The target was an AdoMet activation domain-containing protein from Spirochaetota.

Target sequence: MEVLLSVEEVLPSLDRTIKGMGYRANSMEPYFIVLAQKGLENAGSLIGPRGIYVEYELKAVSRNEGYFIIGDRKFYPGPRILDRLATARYIVAFAVTIGAEIGLRIRGLAEQGAPVEAYMLDFIAGLAADNVAEAVQRRAETDAATRGLGCTERFSPGYCGWPVAAQKTLFSLLPPNPCGISLNASSMMTPEKSVSGVFGTGPGMGRKAYGCGGCDKENCPERRRMT

Starting nanobody, numbered sequentially along the chain: EVQLVESGGGLVQPGGSLRLSCAASGFTFSRHLIAWFRQAPGKEREGVSGIISSSGITYYADSVKGRFTISSDNAKNTVYLQMNSLRPEDTAVYYCARVGPLRGGSNFLDLFSYWGKGTLVTVSS

This is the structural model for those sequences.
């Protein structure tokens, strides 16, 4: 199901942007606040938020062999993710993006000798992509709630011990080129500011604080949210 | 506490190479903009190159494009500047810096609040 998303819905606030970069609003000079505002305006004109999700019945789980099955596809997400998903009734596969234009602008700014603007726009783009994934999950959570089902937190190939190579298998469960996203030979998404993954749904399920101590990726979305 | 320590400076002949290192402590630097600046005698400090290793974003001043390469080793919390085809005009004290709480000003330099002590590079025959 493709999700209708507005730019306003996913663009981070100025306050969230400043705090996310590690600054307090009262300690930032007016000039840099203006640059952050311009970065948000730039992002607002450049992002094209799109998201899709597909629900699959959890067909099988083997804790001993370390896999779960949805559709005709087997996944080996590692013991932590498997434990969270093993009691799900359904698993939702998703993919989201904010489009390619913002990545081109960020690289252009860096090449043109505007690294501050590039840094701010890159940071804003990361927050926006995360907000698209959150918006898609909330839509799916609303749908699941009509059936009395809760949802887990999101899990992604390439994070927390789940090999990035599983991304190709995940994309086989989505429509072709979902939201205009493609994978290269290394299973990396184009556009760069894209997120894919899964979450489980089932009776009594809810989001848990993800244990960042077991994830060694610096760009882990769950780690950023917890801190 | 945030600390940045440069090393690798020295005397080199024109056309030679040097590799500068910036060892960081007190933070995980992959999410921050870290940059090299240089200051020649009698001149203002100028940006040379910068990196945000988590996003793959790099920047180079026009005067060093094609000759210098910035890179990072996140496991060692270290940023490198490989300087090739060195010229006498590259002679300067080189500083490593990280963005931080802004204190004042409107220049690119003013974005950087944490600085190393610098390492001298002399390109001379």
């Amino acid at each position: 199901m493709e999700v209708l998303l507005s730019v306003e819905e996913v663009l981070p606030s100025l306050d969230r942007t400043i705090k996310g970069m590690g600054y307090r609003a009262n300690s930032m000079e007016p000039y840099f606040i203006v640059l952050a505002q311009k970065g948000l305006e730039n992002a607002g004109s450049l992002i094209g938020p799109r998201g899709i999700y597909v629900e699959y019945e959890l067909k099988a789980v083997s804790r001993n062999e370390g896999y779960f099955i949805i559709g005709d596809r087997k996944f080996y997400p590692g013991p932590r993710i498997l434990d969270r998903l093993a009691t799900a009734r359904y698993i939702v596969a998703f993919a989201v993006t904010i489009g390619a234009e913002i990545g081109l602008r960020i690289r252009g700014l860096a090449e043109q000798g505007a690294p501050v603007e590039a840094y701010m726009l890159d940071f804003i783009a990361g927050l926006a992509a995360d907000n698209v994934a959150e918006a898609v999950q909330r839509r799916a959570e609303t749908d699941a709630a009509t059936r009395g089902l809760g949802c887990t937190e999101r899990f992604s190939p390439g994070y927390c011990g789940w090999p990035v190579a599983a991304q190709k298998t995940l994309f086989s469960l989505l429509p072709p080129n979902p939201c205009g996203i493609s994978l290269n030979a290394s299973s990396m998404m184009t556009p760069e500011k894209s997120v894919s993954g899964v979450f489980g749904t089932g009776p009594g399920m809810g989001r848990k604080a993800y244990g960042c101590g077991g994830c060694d990726k610096e760009n882990c979305p769950e780690r950023r949210r917890m801190t | 506490e945030v600390q940045l320590v440069e090393s690798g400076g020295g005397l080199v002949q024109p056309g030679g190479s040097l590799r500068l290192s910036c060892a960081a402590s007190g933070f995980t630097f992959s999410r921050h903009l870290i940059a090299w600046f240089r200051q020649a005698p009698g001149k203002e400090r100028e940006g040379v190159s910068g990196i945000i290793s988590s996003s793959g974003i790099t920047y180079y001043a026009d005067s060093v494009k094609g000759r210098f390469t910035i890179s990072s080793d996140n496991a060692k919390n270290t940023v490198y500047l490989q300087m090739n085809s060195l010229r006498p005009e590259d002679t300067a004290v080189y500083y490593c810096a990280r963005v931080g709480p802004l204190r004042g000003g409107s220049n690119f330099l003013d974005l950087f609040s944490y600085w190393g002590k610098g390492t001298l590079v002399t390109v001379s025959s």

All structures and binding outcomes described here were computed, and none was measured.

The first mutant carried V99Y in the binder's CDR3, where valine rested against target Y119. The mutation was predicted to be harmful. The mutant could not be placed reliably on the target, possibly because tyrosine was too large for the space that valine occupied.

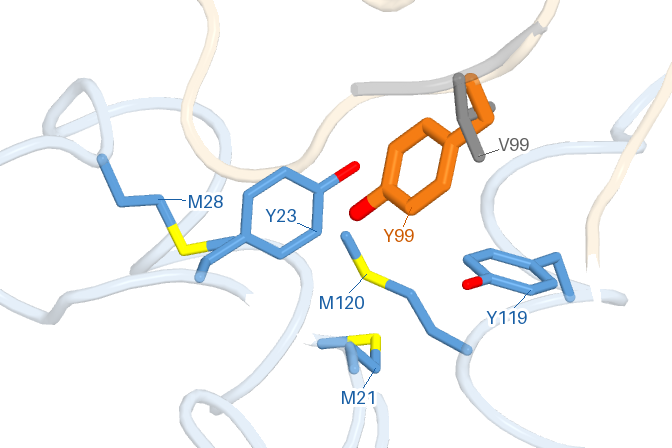
Binder V99Y near target M21, Y23, M28, Y119 and M120, with the old side chain gray, the new one orange and target residues blue. Throughout, dashed lines are the polar contacts of just the one model drawn; only those that persist from model to model count as bonds in the text.

The next mutant combined L33V in CDR1, S54T in CDR2 and P101Y in CDR3. Binder L33 lay against target Y119 and P101 against target Y23, while S54 had no steady partner. The set was computed to be unfavorable. No dependable binding pose emerged, and the three effects could not be separated.

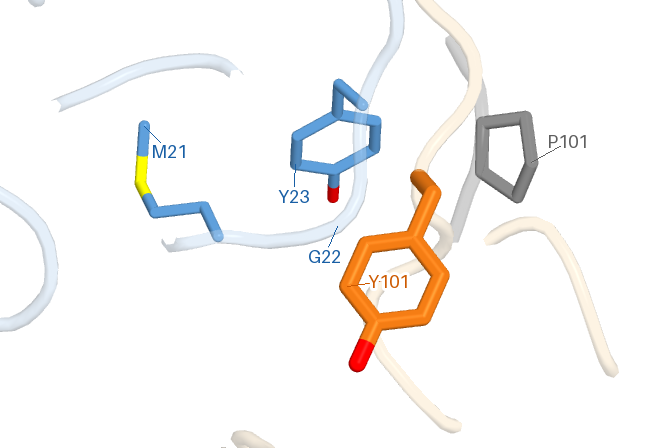
Binder P101Y beside target M21, G22 and Y23.

P101L changed only the proline that met target Y23. This too was predicted to be harmful, leaving the starting design as the running best. The mutant's placement was uncertain. Proline restricts the backbone, so leucine may have kept the nonpolar character while losing a useful loop shape.

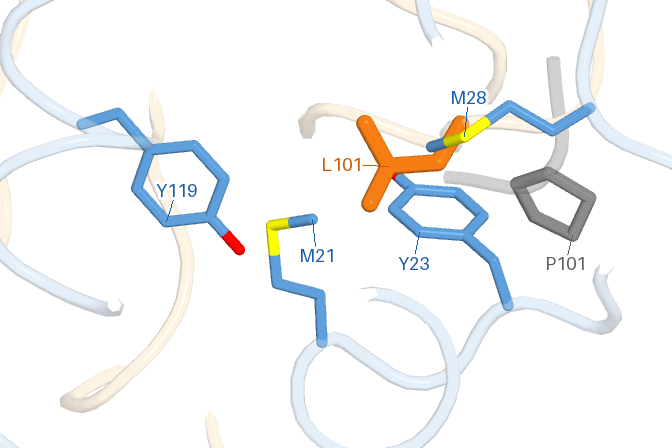
Binder P101L with target M21, Y23, M28 and Y119.

G100L added a side chain to the adjacent CDR3 glycine, which made a backbone hydrogen bond to target Y23. It was computed to be favorable, and the mutant became the running best. Leucine packed against Y23 in place of that bond, and the pose shifted: binder L33 gained target P115 and V116, and binder P101 gained target F32. The benefit probably came from this wider nonpolar contact.

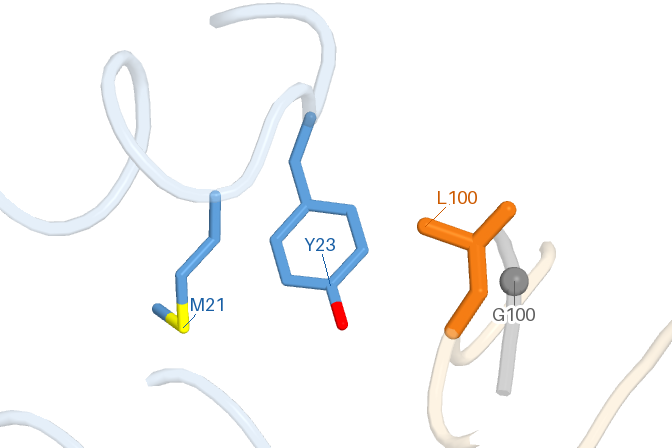
Binder G100L next to target M21 and Y23.

On that background, S113D put a negative charge at a CDR3 position with no consistent target contact. The mutation was predicted to be very harmful. Aspartate found no steady partner either, so the contacts did not explain the result.

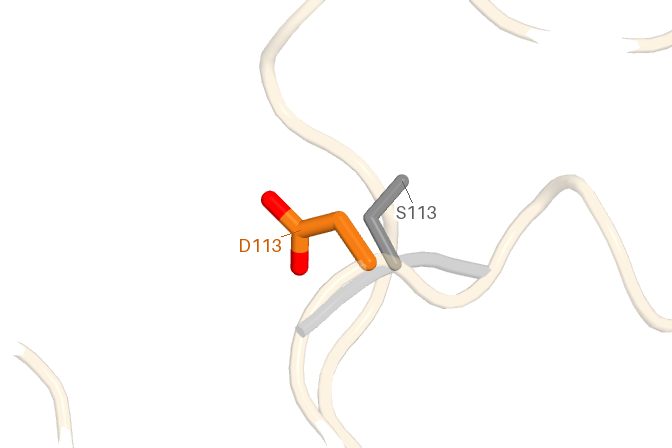
Binder S113D, with no target residue close enough to be drawn.

L100I replaced the new leucine, which leaned on target Y23, with its isomer. The swap was computed to be unfavorable, and leucine stayed. Isoleucine only grazed Y23, suggesting that a side chain branched nearer the backbone fitted the ring less well.

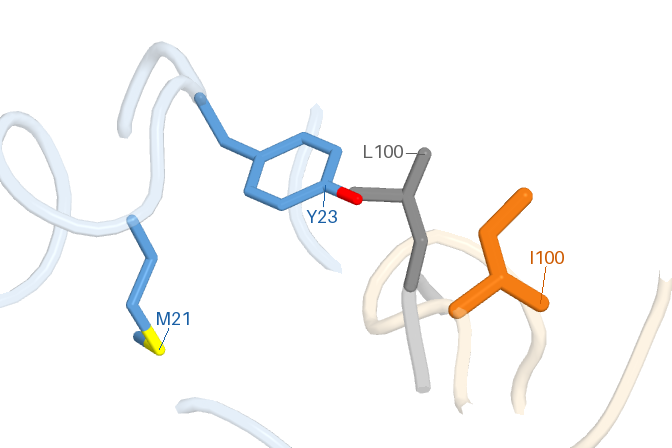
Binder L100I next to target M21 and Y23.

In CDR2, S55R replaced a serine that hydrogen-bonded to target D122. It was predicted to be strongly harmful, and the model gave no trustworthy pose. Although arginine can pair with aspartate, it may have been too long for a site where a short hydroxyl group already reached its partner. Nearby target K193 might also have repelled it.

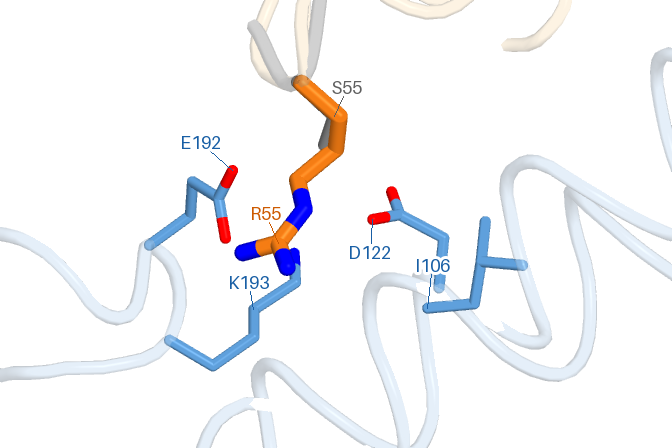
Binder S55R among target I106, D122, E192 and K193.

L33V, this time alone, shortened the CDR1 leucine that now spanned target P115, V116 and Y119. The mutation was computed to be highly unfavorable. The binder had no settled position, and the likeliest reading was that valine lacked the reach to cover this nonpolar patch on a target helix.

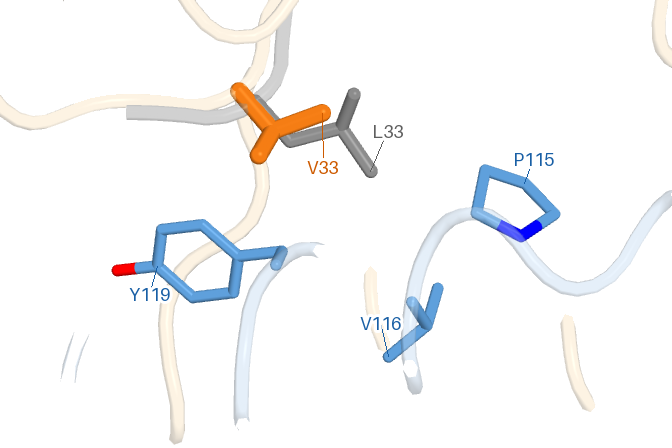
Binder L33V facing target P115, V116 and Y119.

Another mutant joined H32Y in CDR1 with the reversion L100G and with L102N in CDR3. Binder H32 only brushed target Y119, L100 lay against target Y23, and L102 made slight contact with target E29. Together the mutations were predicted to be helpful, and all three entered the running best. Binder Y32 packed against target Y119 and hydrogen-bonded to target E222 and the backbone of target M21. Binder G100 lightly touched target Y23 and F32, as N102 did target S27 and E29. Tyrosine's ring and hydroxyl plausibly outweighed the lost leucine packing, although no mutant isolated their contribution.

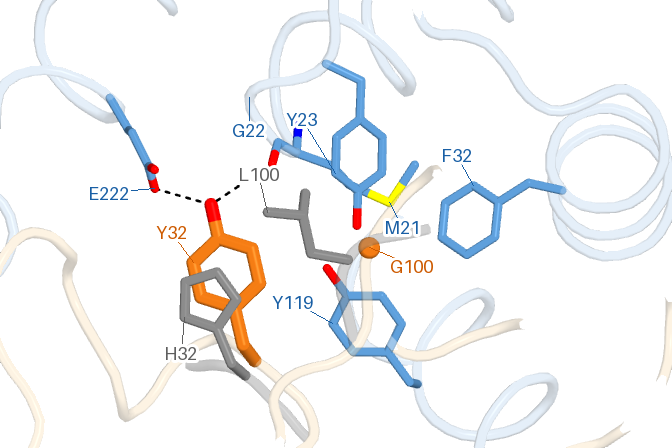
Binder H32Y and L100G with target M21, G22, Y23, F32, Y119 and E222.

P101V, N102R and S106L were then made together in CDR3. Binder P101 sat against target Y23, N102 skimmed target S27 and E29, and S106 rested on target Y31. This combination was computed to be very unfavorable and yielded no reliable pose. The result fitted the earlier mutants lacking P101, but either of the larger side chains at 102 and 106 could also have contributed.

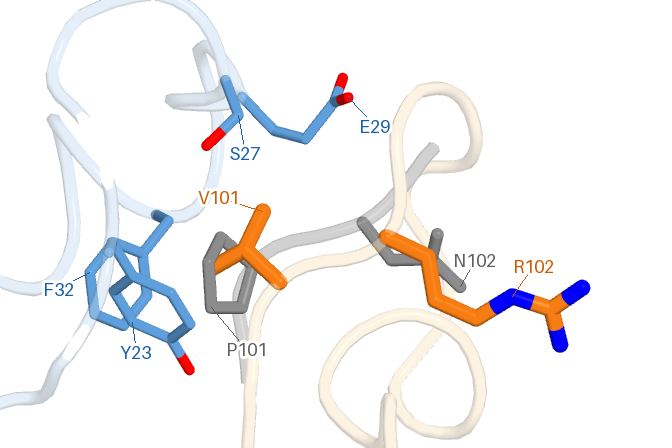
Binder P101V and N102R near target Y23, S27, E29 and F32.

S113D was tried again on the newer running best, where the serine still had no steady target contact. Here it was predicted to be helpful and was carried forward. Aspartate just reached target Y23, while binder Y32 moved its packing from target Y119 to Y23. The benefit may therefore have been indirect, through a rearrangement involving a tyrosine absent from the earlier attempt. A mutation's effect on one background was a poor guide to its effect on another.

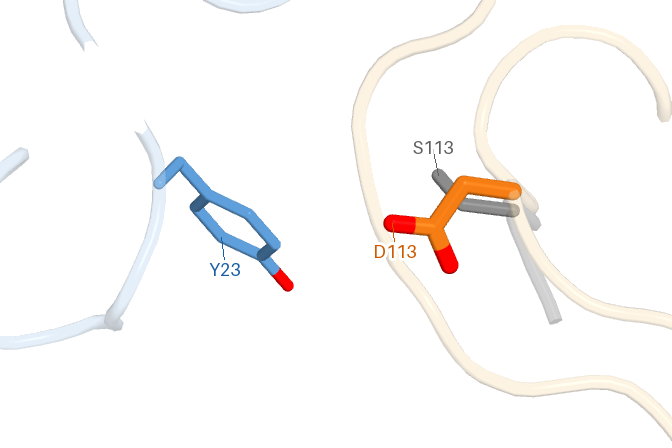
Binder S113D beside target Y23.

The following mutant combined Y32F with S55Q and G56Q in CDR2. Binder Y32 hydrogen-bonded to the target M21 backbone and lay against target Y23, S55 bonded to target D122, and G56 had no regular contact. The set was computed to be strongly unfavorable. Its pose could not be resolved with confidence. Phenylalanine lacks the hydroxyl for the M21 bond, and glutamine at 55 may have been too long, like arginine before it, but neither effect was separated from the loss of glycine.

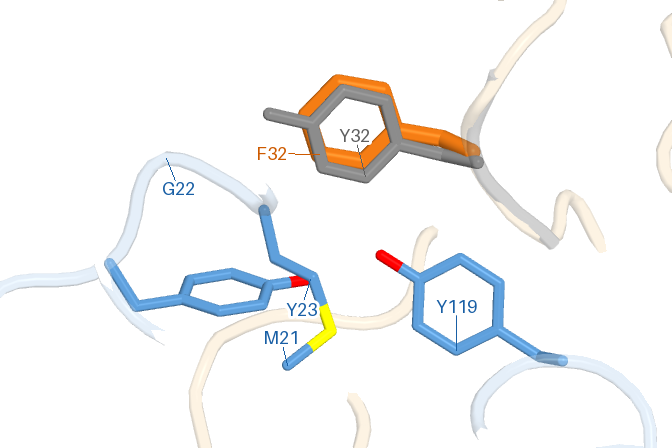
Binder Y32F with target M21, G22, Y23 and Y119.

N102F, R103G and L109P altered CDR3 residues at the margin of the interface: N102 and R103 only grazed target E29, and L109 had no steady partner. The trio was predicted to be harmless but no real improvement, so the running best was unchanged. Binder F102 and G103 still skimmed E29, P109 made no lasting contact, and binder Y32 lost its packing on target Y23. Such drastic substitutions were probably tolerated because these positions contributed little, although opposing effects could have cancelled.

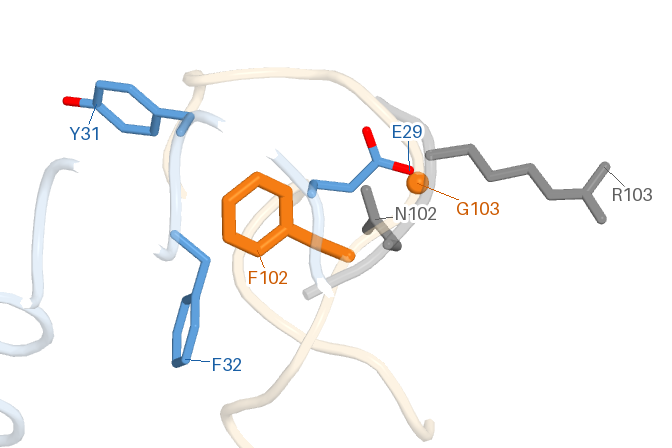
Binder N102F and R103G near target E29, Y31 and F32.

N102F next appeared with S30G and the reversion Y32H, both in CDR1. Binder S30 and N102 had marginal contacts with target E218 and E29, respectively, while Y32 engaged target Y23 and the M21 backbone. These mutations were predicted to be very harmful. G30 had no steady contact, H32 merely brushed target Y119, and F102 packed against target Y23. Binder V99 also lost its packing on target F32 and V116. Since N102F had been tolerated in other company, removal of the tyrosine was the leading suspect, though an unproven one.

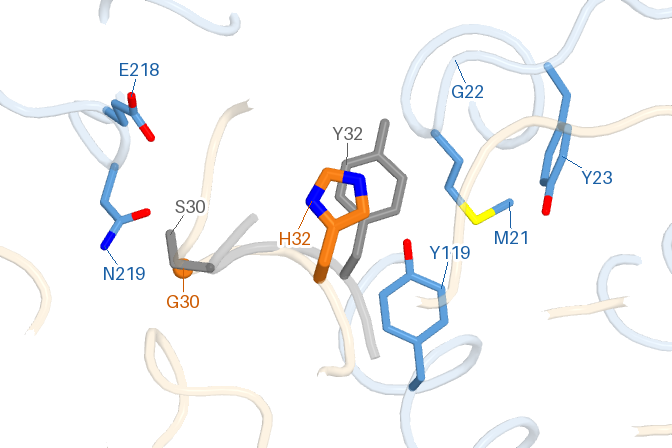
Binder Y32H and S30G with target M21, G22, Y23, Y119, E218 and N219.

G104K introduced a positive charge at a CDR3 glycine that lightly touched target E29. It was computed to be unfavorable. Lysine likewise only grazed the glutamate, with no salt bridge evident. The loop may have given up glycine's conformational freedom for nothing in return.

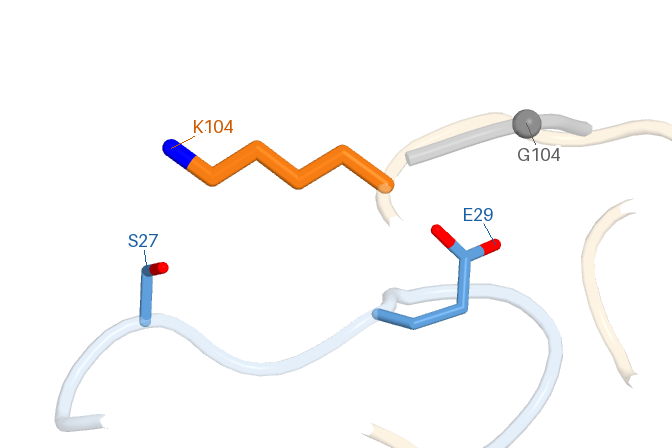
Binder G104K beside target S27 and E29.

V99Y was repeated in a setting where the valine packed against target F32, V116 and Y119 and made a backbone hydrogen bond to target Y23. This time the mutation was predicted to be severely harmful, and again no credible pose was found. Both backgrounds were consistent with a snug nonpolar site that had no room for tyrosine.

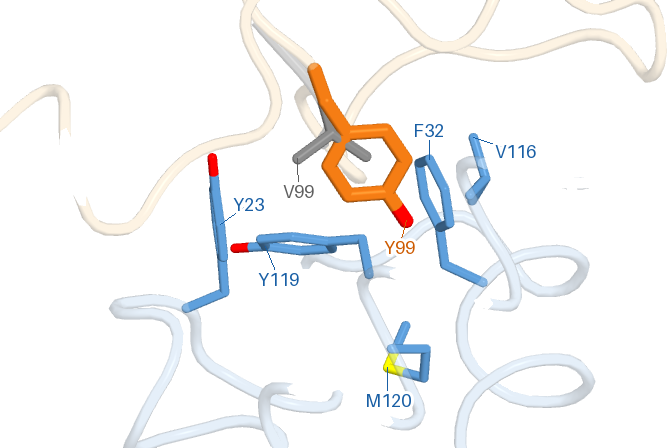
Binder V99Y among target Y23, F32, V116, Y119 and M120.

L33F was combined with L111I and F112Y in CDR3, changing three binder residues that all lay against target V116. L33 also met target P115 and Y119, and L111 met target Y31 and L35. The combination was computed to be highly unfavorable. F33 kept the same partners, but I111 lost L35 and Y112 scarcely reached V116. Packing also disappeared between binder T28 and target E218, binder Y32 and target Y23, and binder S106 and target Y31. Changes of shape in the core seemed to have disturbed the wider fit, though no single mutation could be blamed.

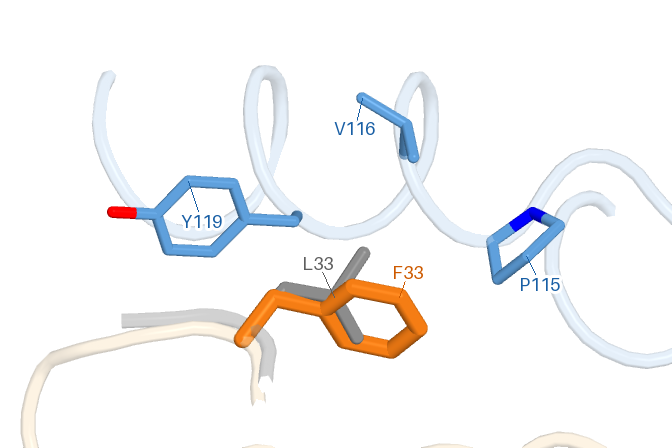
Binder L33F facing target P115, V116 and Y119.

The overall best design carried H32Y, L102N and S113D, with position 100 back at its original glycine. Its predicted binding was far more favorable than that of the starting nanobody, and its interface was modelled with confidence.

Final sequence: EVQLVESGGGLVQPGGSLRLSCAASGFTFSRYLIAWFRQAPGKEREGVSGIISSSGITYYADSVKGRFTISSDNAKNTVYLQMNSLRPEDTAVYYCARVGPNRGGSNFLDLFDYWGKGTLVTVSS

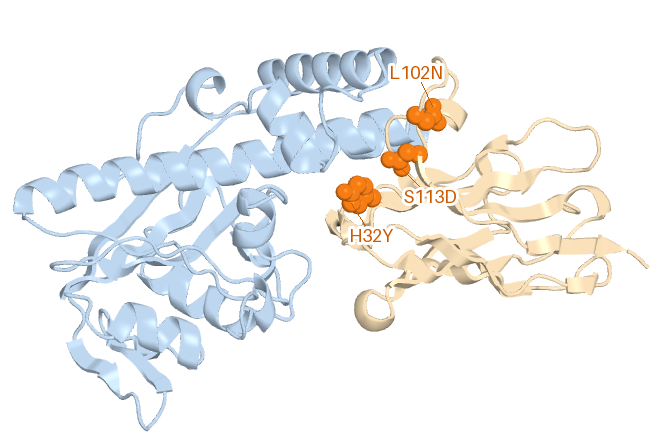
The whole final complex, with the target pale blue, the binder pale orange and the side chains that differ from the start as orange spheres.

The predictions favored a binder that covered the target's helical patch at P115, V116 and Y119, together with target Y31, F32 and L35, using closely fitted nonpolar side chains. Binder L33, V99, F108, L111 and F112 formed that core. Binder I52, I57 and Y59, which were never varied, added contacts with target Y119, I106 and P115, respectively. Position 33 appeared to need leucine's reach and position 99 valine's compactness. Against the target loop at M21 and Y23, the preferred arrangement had proline at binder position 101 and tyrosine at 32, supplying both a ring and a hydrogen bond. Target D122 was best met by the short, polar S55.

The same predictions argued against shortening L33, putting a large ring at 99, replacing P101, placing long side chains at 55, or reshaping several core residues at once. Adding a positive charge near target D122 or E29 did not help. Binder positions 102, 103 and 109 looked the most permissive, while aspartate at 113 was favored only on the background carrying Y32, G100 and N102.